# Fitting a minibinder to an acidic surface

A surface crowded with aspartate and glutamate poses a chemical problem: its carboxylates are well hydrated, and a binder must compensate for any water it displaces. The site studied here, on a DUF4288 domain-containing protein, mixes such groups with scattered nonpolar and basic side chains. Every structure and binding outcome below is a computational prediction, not a measurement.

Target sequence: MRYLTEAFIIGALKRGRPVEQFLGPVSAPRRLGVAYVEVRPTKAAYEVYIHTVEDVGHERFLDLVEFPPLNADEDEEEFGRLIATADDPSTALAAAEEATGAVRERWVNESLVQGEYGDFVRAGRPAERSPDGHPWPSRLAGN

Starting binder, 65 residues: MKTPAEKRAYLARNADKMARILRRYSRQGVTREAFAAMMRARLGPRFGDVLVEEFLEDVYRRADQ

Here is the predicted structure of the unmutated complex.
């Protein structure tokens, strides 16, 4: 099963393992991108990063961490942009969901977000809804 | 434009993440030489050679723990 239950999300974060969620396509002048959100545990806190990257993948190149940031002129976009910090996993998840439109039911372990990106690529990059019918969070945030 | 100190702090904040990625790549057969070449290409233009080499040393140290 790709998506984590809430108990497994909390467990992963408490063990120092990030969780991620694919948010869908984003548009920028002259380029298409995709977004994903990450909750990253540190020694001091749980940090929330938004990743907005160029959509340069194909079926043989799905590792989103290798994709260049869509806003390449910004130094602090190379590894995602920090958008929230929290002291506990539940607060971090809520902050991520509120800020990005991410939903509790679609979090995955680190590195598994490329599976949903792969589905997106294989389905022909549907603009409004994921292949399983949910509206993209990136579209709900107003593009 | 960020100062070198701010760029160094940003790289340091991401070293644990890159150490996890390096460990995954190592299991897939990617050499550290190949990983370093990729990081130099991606980060060199924005961070400069000195900061990228410091970052790589930090990432290796964390990955070896």
């Amino acid at each position: 099963m790709r998506y984590l239950t809430e108990a497994f999300i909390i467990g992963a974060l408490k063990r120092g393992r990030p969780v991620e969620q694919f948010l869908g396509p984003v548009s920028a002048p002259r380029r298409l991108g995709v977004a994903y959100v990450e909750v990253r545990p540190t020694k001091a806190a749980y940090e929330v990063y938004i990743h907005t990257v160029e959509d340069v993948g194909h079926e043989r190149f799905l590792d989103l961490v290798e994709f260049p940031p869509l806003n390449a002129d910004e130094d602090e976009e190379e590894f995602g942009r920090l958008i929230a910090t929290a002291d506990d996993p539940s607060t971090a998840l809520a902050a991520a969901e509120e800020a990005t439109g991410a939903v509790r039911e679609r979090w995955v372990n680190e590195s598994l977000v490329q599976g949903e990106y792969g589905d997106f690529v294989r389905a022909g990059r549907p603009a409004e809804r994921s292949p399983d019918g949910h509206p993209w969070p990136s579209r709900l945030a107003g593009n | 434009m960020k100062t070198p100190a701010e760029k160094r702090a940003y790289l340091a904040r991401n070293a644990d993440k890159m150490a996890r990625i390096l460990r995954r790549y190592s299991r897939q057969g990617v050499t550290r030489e190949a990983f370093a070449a990729m990081m130099r290409a991606r980060l060199g233009p924005r961070f400069g050679d000195v900061l990228v080499e410091e970052f790589l040393e930090d990432v290796y140290r964390r990955a070896d723990q």

Each variant carries substitutions in the binder and is compared with the reference, the best design up to that point.

## Helix 1 and its neighbors

Do Arg13 to Asp and Ile21 to Pro reduce affinity for the target? Yes, predicted affinity decreases. Arg13 only grazes target Arg40, Glu47 and Tyr49, and Asp finds no lasting partner. Pro21 keeps the contact with target Val65, but proline lacks a backbone NH and may strain the helix. Either substitution could be responsible.

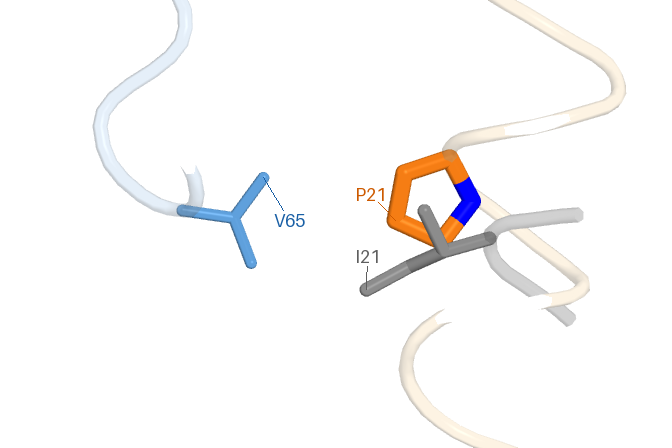
Ile21 to Pro beside target Val65, with the old side chain gray, the new one orange and the target's residues blue. Throughout, dashed lines are the polar contacts of just the one model drawn; the text goes by what most predictions agree on, which may be fewer bonds.

Does Asn14 to Ile compromise binding relative to the reference? Yes, the model indicates that it does. Asn14 hydrogen-bonds to target Arg40 and rests against target Phe79. Ile cannot make that bond, and meets target Pro68 instead as the binder adopts a different pose. A polar side chain here probably helps set the binder's position.

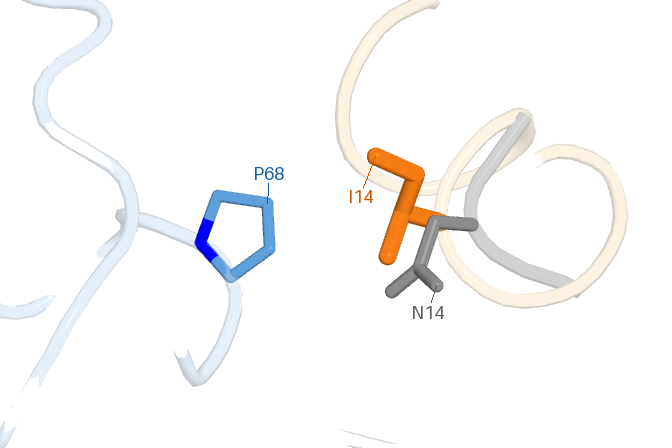
Asn14 to Ile near target Pro68, with the old binder overlaid on the new pose.

Is the variant with Leu11 to Ala and Phe47 to Tyr an improvement or a regression? Neither; it is predicted to perform on par, and the reference stays. Ala11 gives up a marginal touch on target Phe79, while Tyr47, like Phe, only brushes target Glu78. Neither position seems to contribute much in this design.

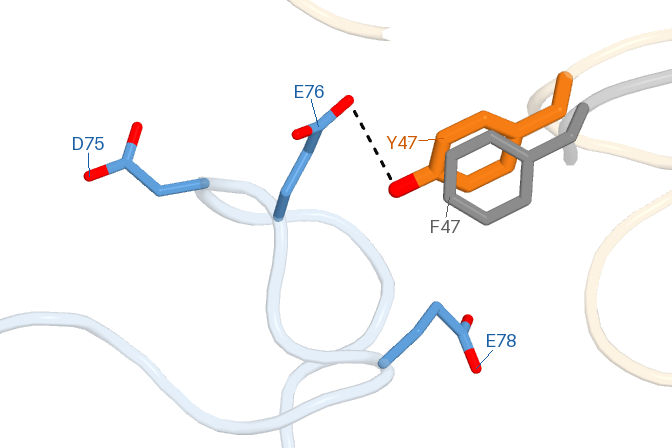
Phe47 to Tyr near target Asp75, Glu76 and Glu78.

## The charged rim and the binder's surface

Are Lys17 to Met, Arg20 to Phe and Phe55 to Tyr likely to harm binding? Yes, the predicted harm is severe, and no reliable complex emerges. Lys17 and Arg20 form salt bridges with target Glu38 and Glu110, respectively, which nonpolar replacements cannot do. That loss is a plausible cause, although Tyr55 also adds a hydroxyl to a ring that lies against target Phe79.

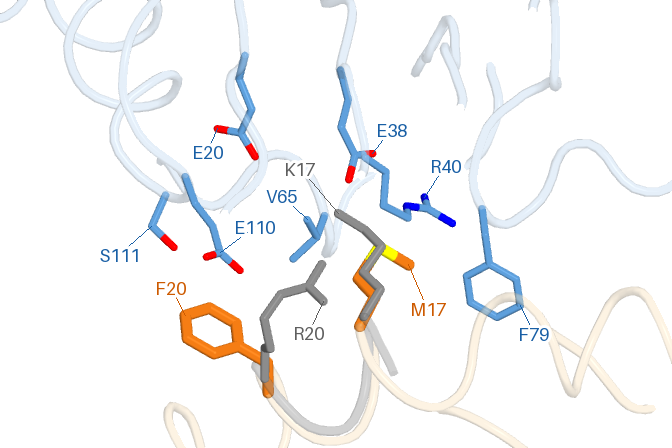
Lys17 to Met and Arg20 to Phe among target residues including Glu38, Arg40 and Glu110.

Do Leu11 to Lys and Arg46 to Ser reduce affinity? Yes, predicted affinity falls sharply, and the binder's placement becomes uncertain. Ser is probably too short to replace the hydrogen bond from Arg46 to the backbone of target Ala72. Lys11 may add to the damage by bringing charge near target Phe79.

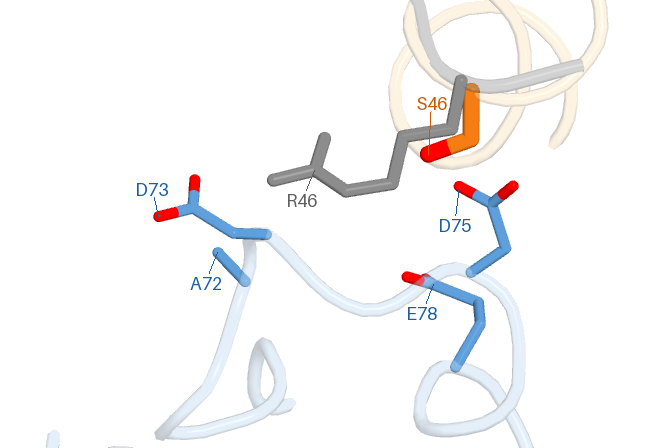
Arg46 to Ser, overlaid on the reference pose near target Ala72, Asp75 and Glu78.

Do Lys7 to Tyr and Tyr25 to Asn compromise binding? Yes, the modelled binding is weaker. Position 7 skims target Asp75 either way, but loses its complementary charge. Position 25 trades a hydrogen bond to target Asp63 for one to Glu66, and binder Lys17 loses its packing against target Arg40. The missing charge or the missing ring may be the cost.

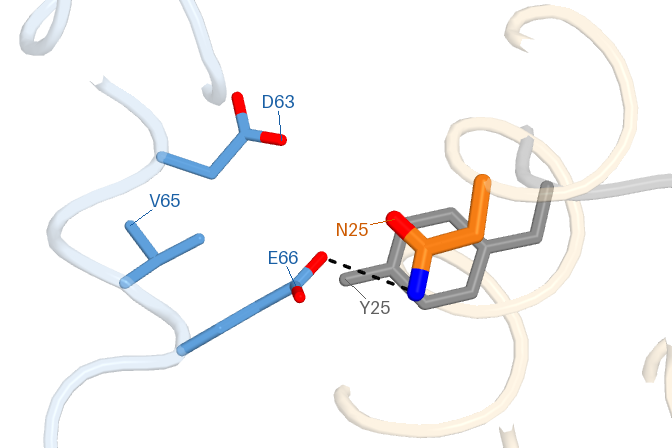
Tyr25 to Asn near target Asp63, Val65 and Glu66.

Is the variant with Tyr10 to Glu and Arg20 to Asp a step forward or back? A step back, by prediction. Glu10 keeps only part of the tyrosine's hydrogen bonding to the target backbone and sits close to target Glu77. Asp20 pairs with the target's Arg17, but faces target Glu110, formerly its position's salt-bridge partner. Repulsion between carboxylates probably outweighs the new pairings.

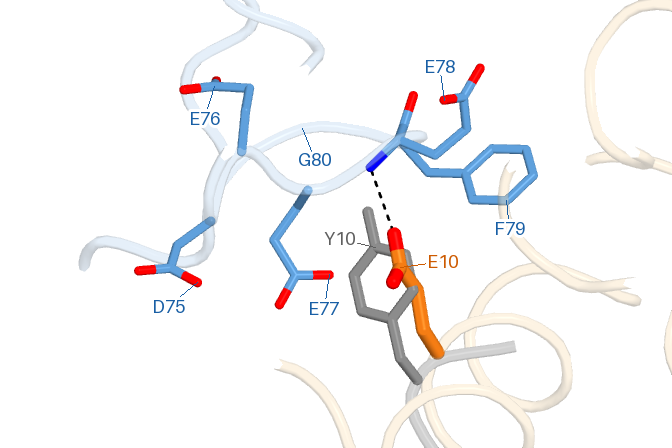
Tyr10 to Glu beside the target stretch from Asp75 to Gly80.

Is Ala36 to Asp likely to be harmful? No, it is predicted to be neutral, and is not kept. Neither side chain, on helix 2, makes steady contact with the target, which probably explains why this added acid is tolerated.

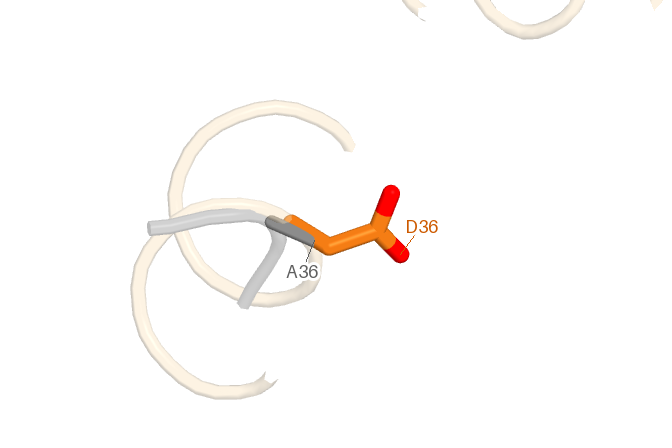
Ala36 to Asp, with no target residue close enough to be drawn.

## Around target Phe79 and the acidic stretch

Do Tyr10 to Ile and Lys17 to Arg reduce affinity? No, predicted affinity rises greatly, and this variant becomes the reference. Ile10 gives up the tyrosine's hydrogen bonds to the target backbone but still lies against target Glu76 and Phe79, and binder Leu11 now settles against that ring too. Arg17 keeps the salt bridge to target Glu38 and adds a hydrogen bond to target Tyr36. Closer nonpolar packing and the broader guanidinium group may both help, but their shares cannot be separated.

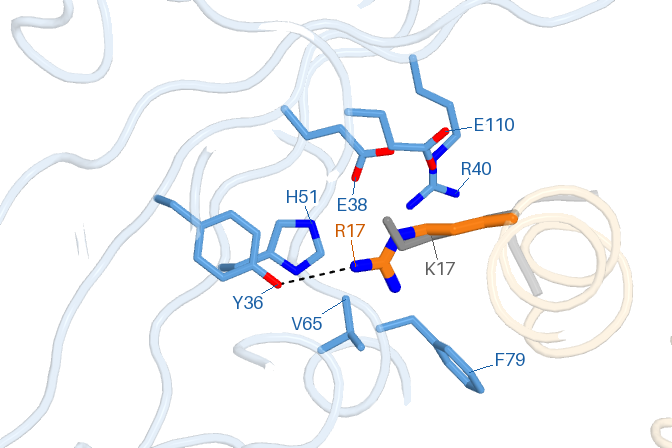
Lys17 to Arg among target residues including Tyr36, Glu38 and Arg40.

Do Tyr25 to Val, Met38 to Tyr and Arg46 to Leu compromise binding? Yes, badly, according to the model. Val25 nearly loses touch with target Glu66, which Tyr25 both covers and hydrogen-bonds in the current reference. Tyr38 bonds to that glutamate's backbone, where Met simply packed. Leu46 remains among the target's acids, without the arginine's salt bridges to Asp75 and Glu78 or its bond to Ala72. Covering carboxylates without pairing them is a likely penalty.

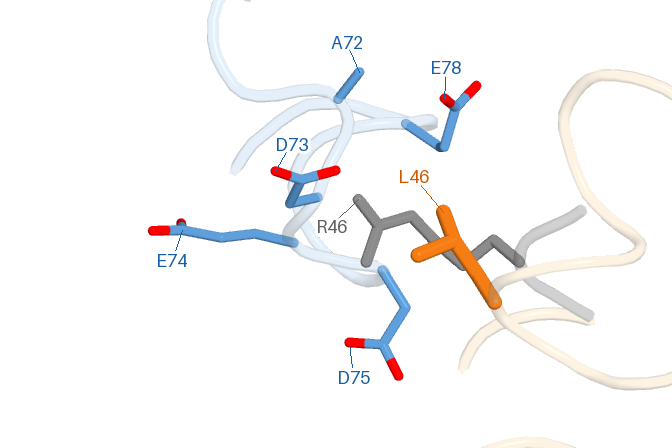
Arg46 to Leu near target Ala72, Asp73, Asp75 and Glu78.

Is the variant with Arg42 to Ala and Phe47 to Arg an improvement or a regression? A large predicted regression, with no dependable binding arrangement. Ala cannot reproduce the bond from Arg42 to the backbone of target Glu66 or its salt bridge to Glu78. Phe47 now packs against target Asp75, Glu78 and Phe79, and Arg may fill that space poorly despite its suitable charge.

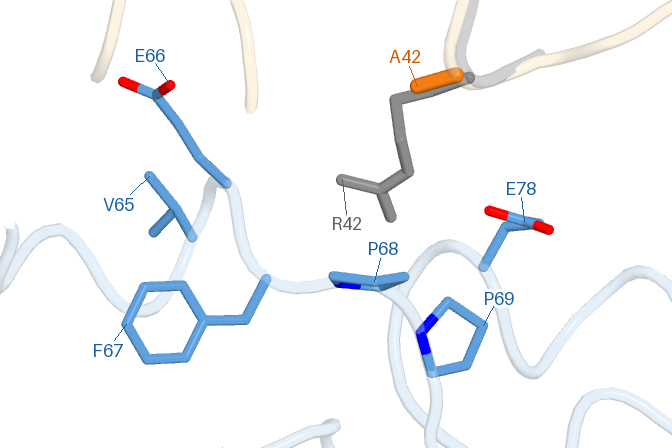
Arg42 to Ala, overlaid on the reference pose near target Glu66, Phe67 and Glu78.

Are Lys2 to Leu and Arg20 to Glu likely to be harmful? Yes, very harmful in the prediction, which leaves the pose unresolved. Lys2, in the binder's opening loop, pairs with target Glu74 and Glu76, while Arg20 pairs with target Glu110. Removing one positive charge and reversing the other probably undermines attraction on both sides of the site.

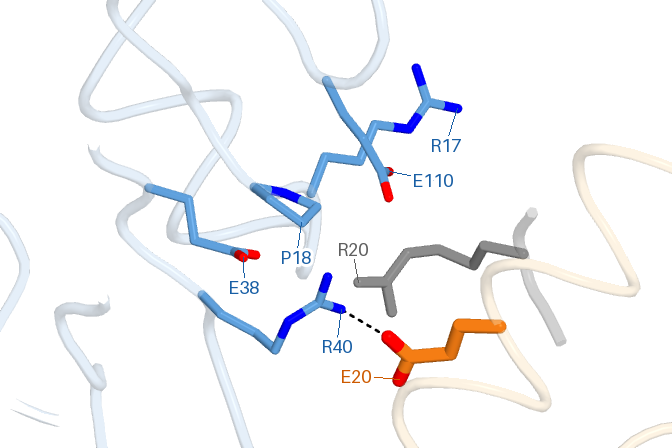
Arg20 to Glu among target residues including Pro18, Arg40 and Glu110.

## Helix 2 against the target

Does Met38 to Phe reduce affinity? No, predicted affinity increases, and Phe38 joins the reference. Both side chains lie against target Glu66, but the rigid ring may cover its methylene groups better. Nearby, binder Arg42 gains a bond to the backbone of target Phe67 and loses its salt bridge to Glu78, while binder Tyr25 leaves Glu66. These mixed shifts do not fully explain the gain.

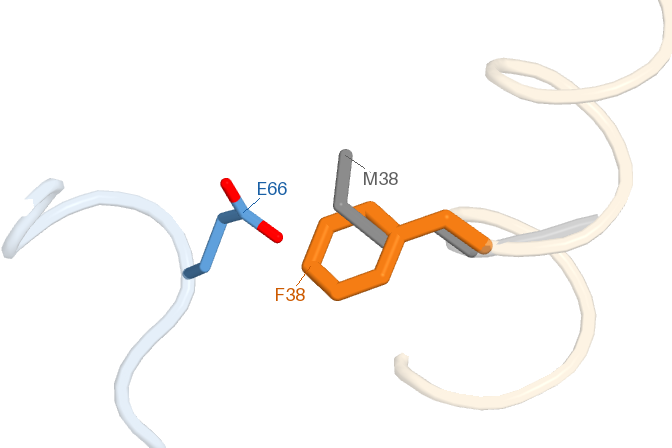
Met38 to Phe beside target Glu66.

Does Arg46 to Phe compromise binding? Yes, the predicted loss is large. Phe still touches target Asp75, but forms neither the salt bridge to it nor the hydrogen bond to the backbone of target Ala72. This lone substitution suggests that bulk cannot replace the arginine's charge and hydrogen bonding, consistent with the Ser and Leu variants.

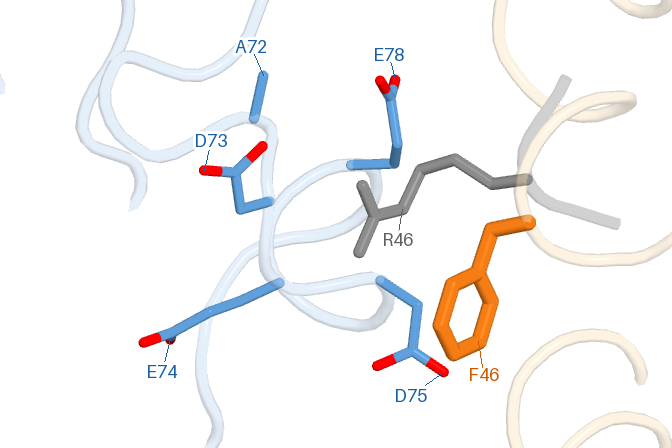
Arg46 to Phe near target Ala72, Asp75 and Glu78.

## Along the length of helix 1

Is the variant with Asn14 to Gln, Tyr25 to Phe and Gln28 to Lys an improvement or a regression? A predicted improvement, and it becomes the reference. Gln14 preserves the contacts with target Arg40 and Phe79. Phe25 gives up a hydrogen bond to target Asp63 and leans on Val65 and Glu66, while Lys28 forms a salt bridge to Asp63 where Gln had no partner. Binder Arg13 also engages target Glu47 and Tyr49. Separating the packing and charge roles may help, though no substitution is tested alone.

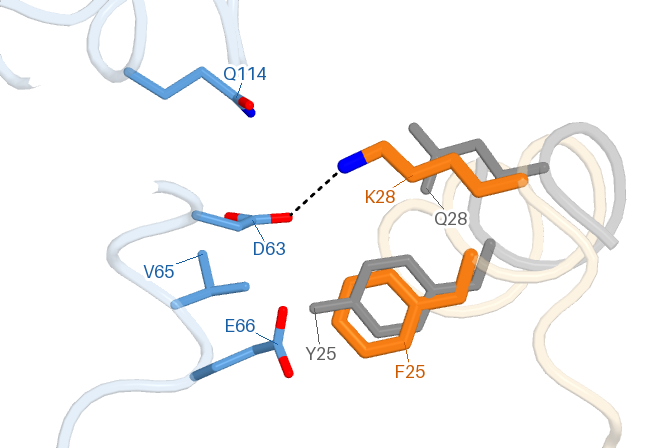
Tyr25 to Phe and Gln28 to Lys near target Asp63, Val65 and Glu66.

Are Gln14 to Asn, Ile21 to Lys and Pro45 to Arg likely to be harmful? Yes, predicted binding is far poorer, with no trustworthy pose. Asn14 served in earlier references, and Pro45 has no steady target contact, though replacing it could alter helix 2. The likeliest suspect is Lys21, which puts a charge where Ile meets nonpolar target Val65.

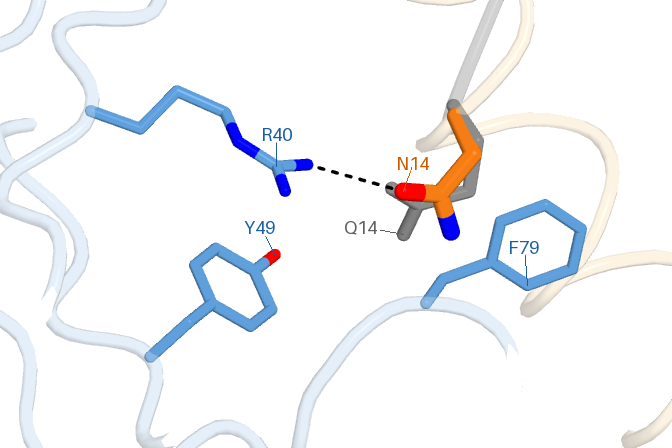
Gln14 to Asn near target Arg40, Tyr49 and Phe79.

Do Leu11 to Ala, Arg13 to Trp and Arg17 to Gln reduce affinity? Yes, predicted affinity drops steeply, and the model cannot place the binder with confidence. Trp13 and Gln17 cannot form the arginines' salt bridges to target Glu47 and Glu38. Ala11 was tolerated earlier, but Leu11 has since come to rest on target Phe79, so all three may contribute.

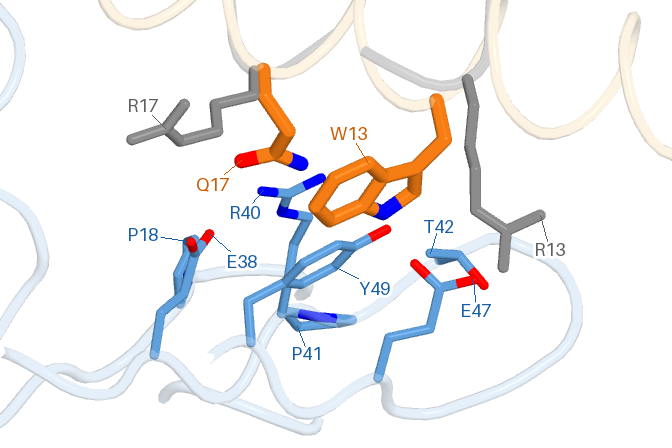
Arg13 to Trp and Arg17 to Gln, overlaid on the reference pose near target Glu38, Arg40, Glu47 and Tyr49.

## What the predictions favor

The best design combines Tyr10 to Ile, Asn14 to Gln, Lys17 to Arg, Tyr25 to Phe, Gln28 to Lys and Met38 to Phe. Its interface is modelled with confidence, and its predicted binding is far better than that of the starting binder.

Final binder: MKTPAEKRAILARQADRMARILRRFSRKGVTREAFAAFMRARLGPRFGDVLVEEFLEDVYRRADQ

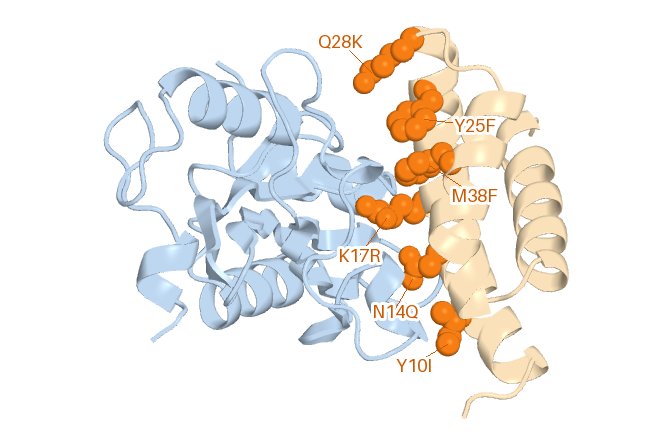
The final complex, with the target pale blue, the binder pale orange and side chains that differ from the start as orange spheres.

The predictions favor nonpolar packing bordered by positive charge. Binder Ile10, Leu11, Met18, Leu43 and Phe47 gather around target Phe79, while Ile21, Phe25 and Phe38 cover target Val65 and Glu66. Position 14 suits an amide that can hydrogen-bond to target Arg40.

Around these patches, long basic side chains meet the target's acids: Lys2 reaches Glu74 and Glu76, Lys7 reaches Asp75, Arg13 reaches Glu47, Arg17 reaches Glu38, Arg20 reaches Glu110, and Arg24 and Lys28 reach Asp63. Binder Arg42 and Arg46 also bond to the target backbone, with Arg46 pairing with target Asp75 and Glu78.

The evidence is most direct for keeping Arg46, keeping position 14 polar and choosing Phe over Met at 38, since each is tested alone. The combined variants argue against placing acids opposite the target's carboxylates, stripping the basic rim, pushing charge into the nonpolar patches, or putting proline in the middle of helix 1.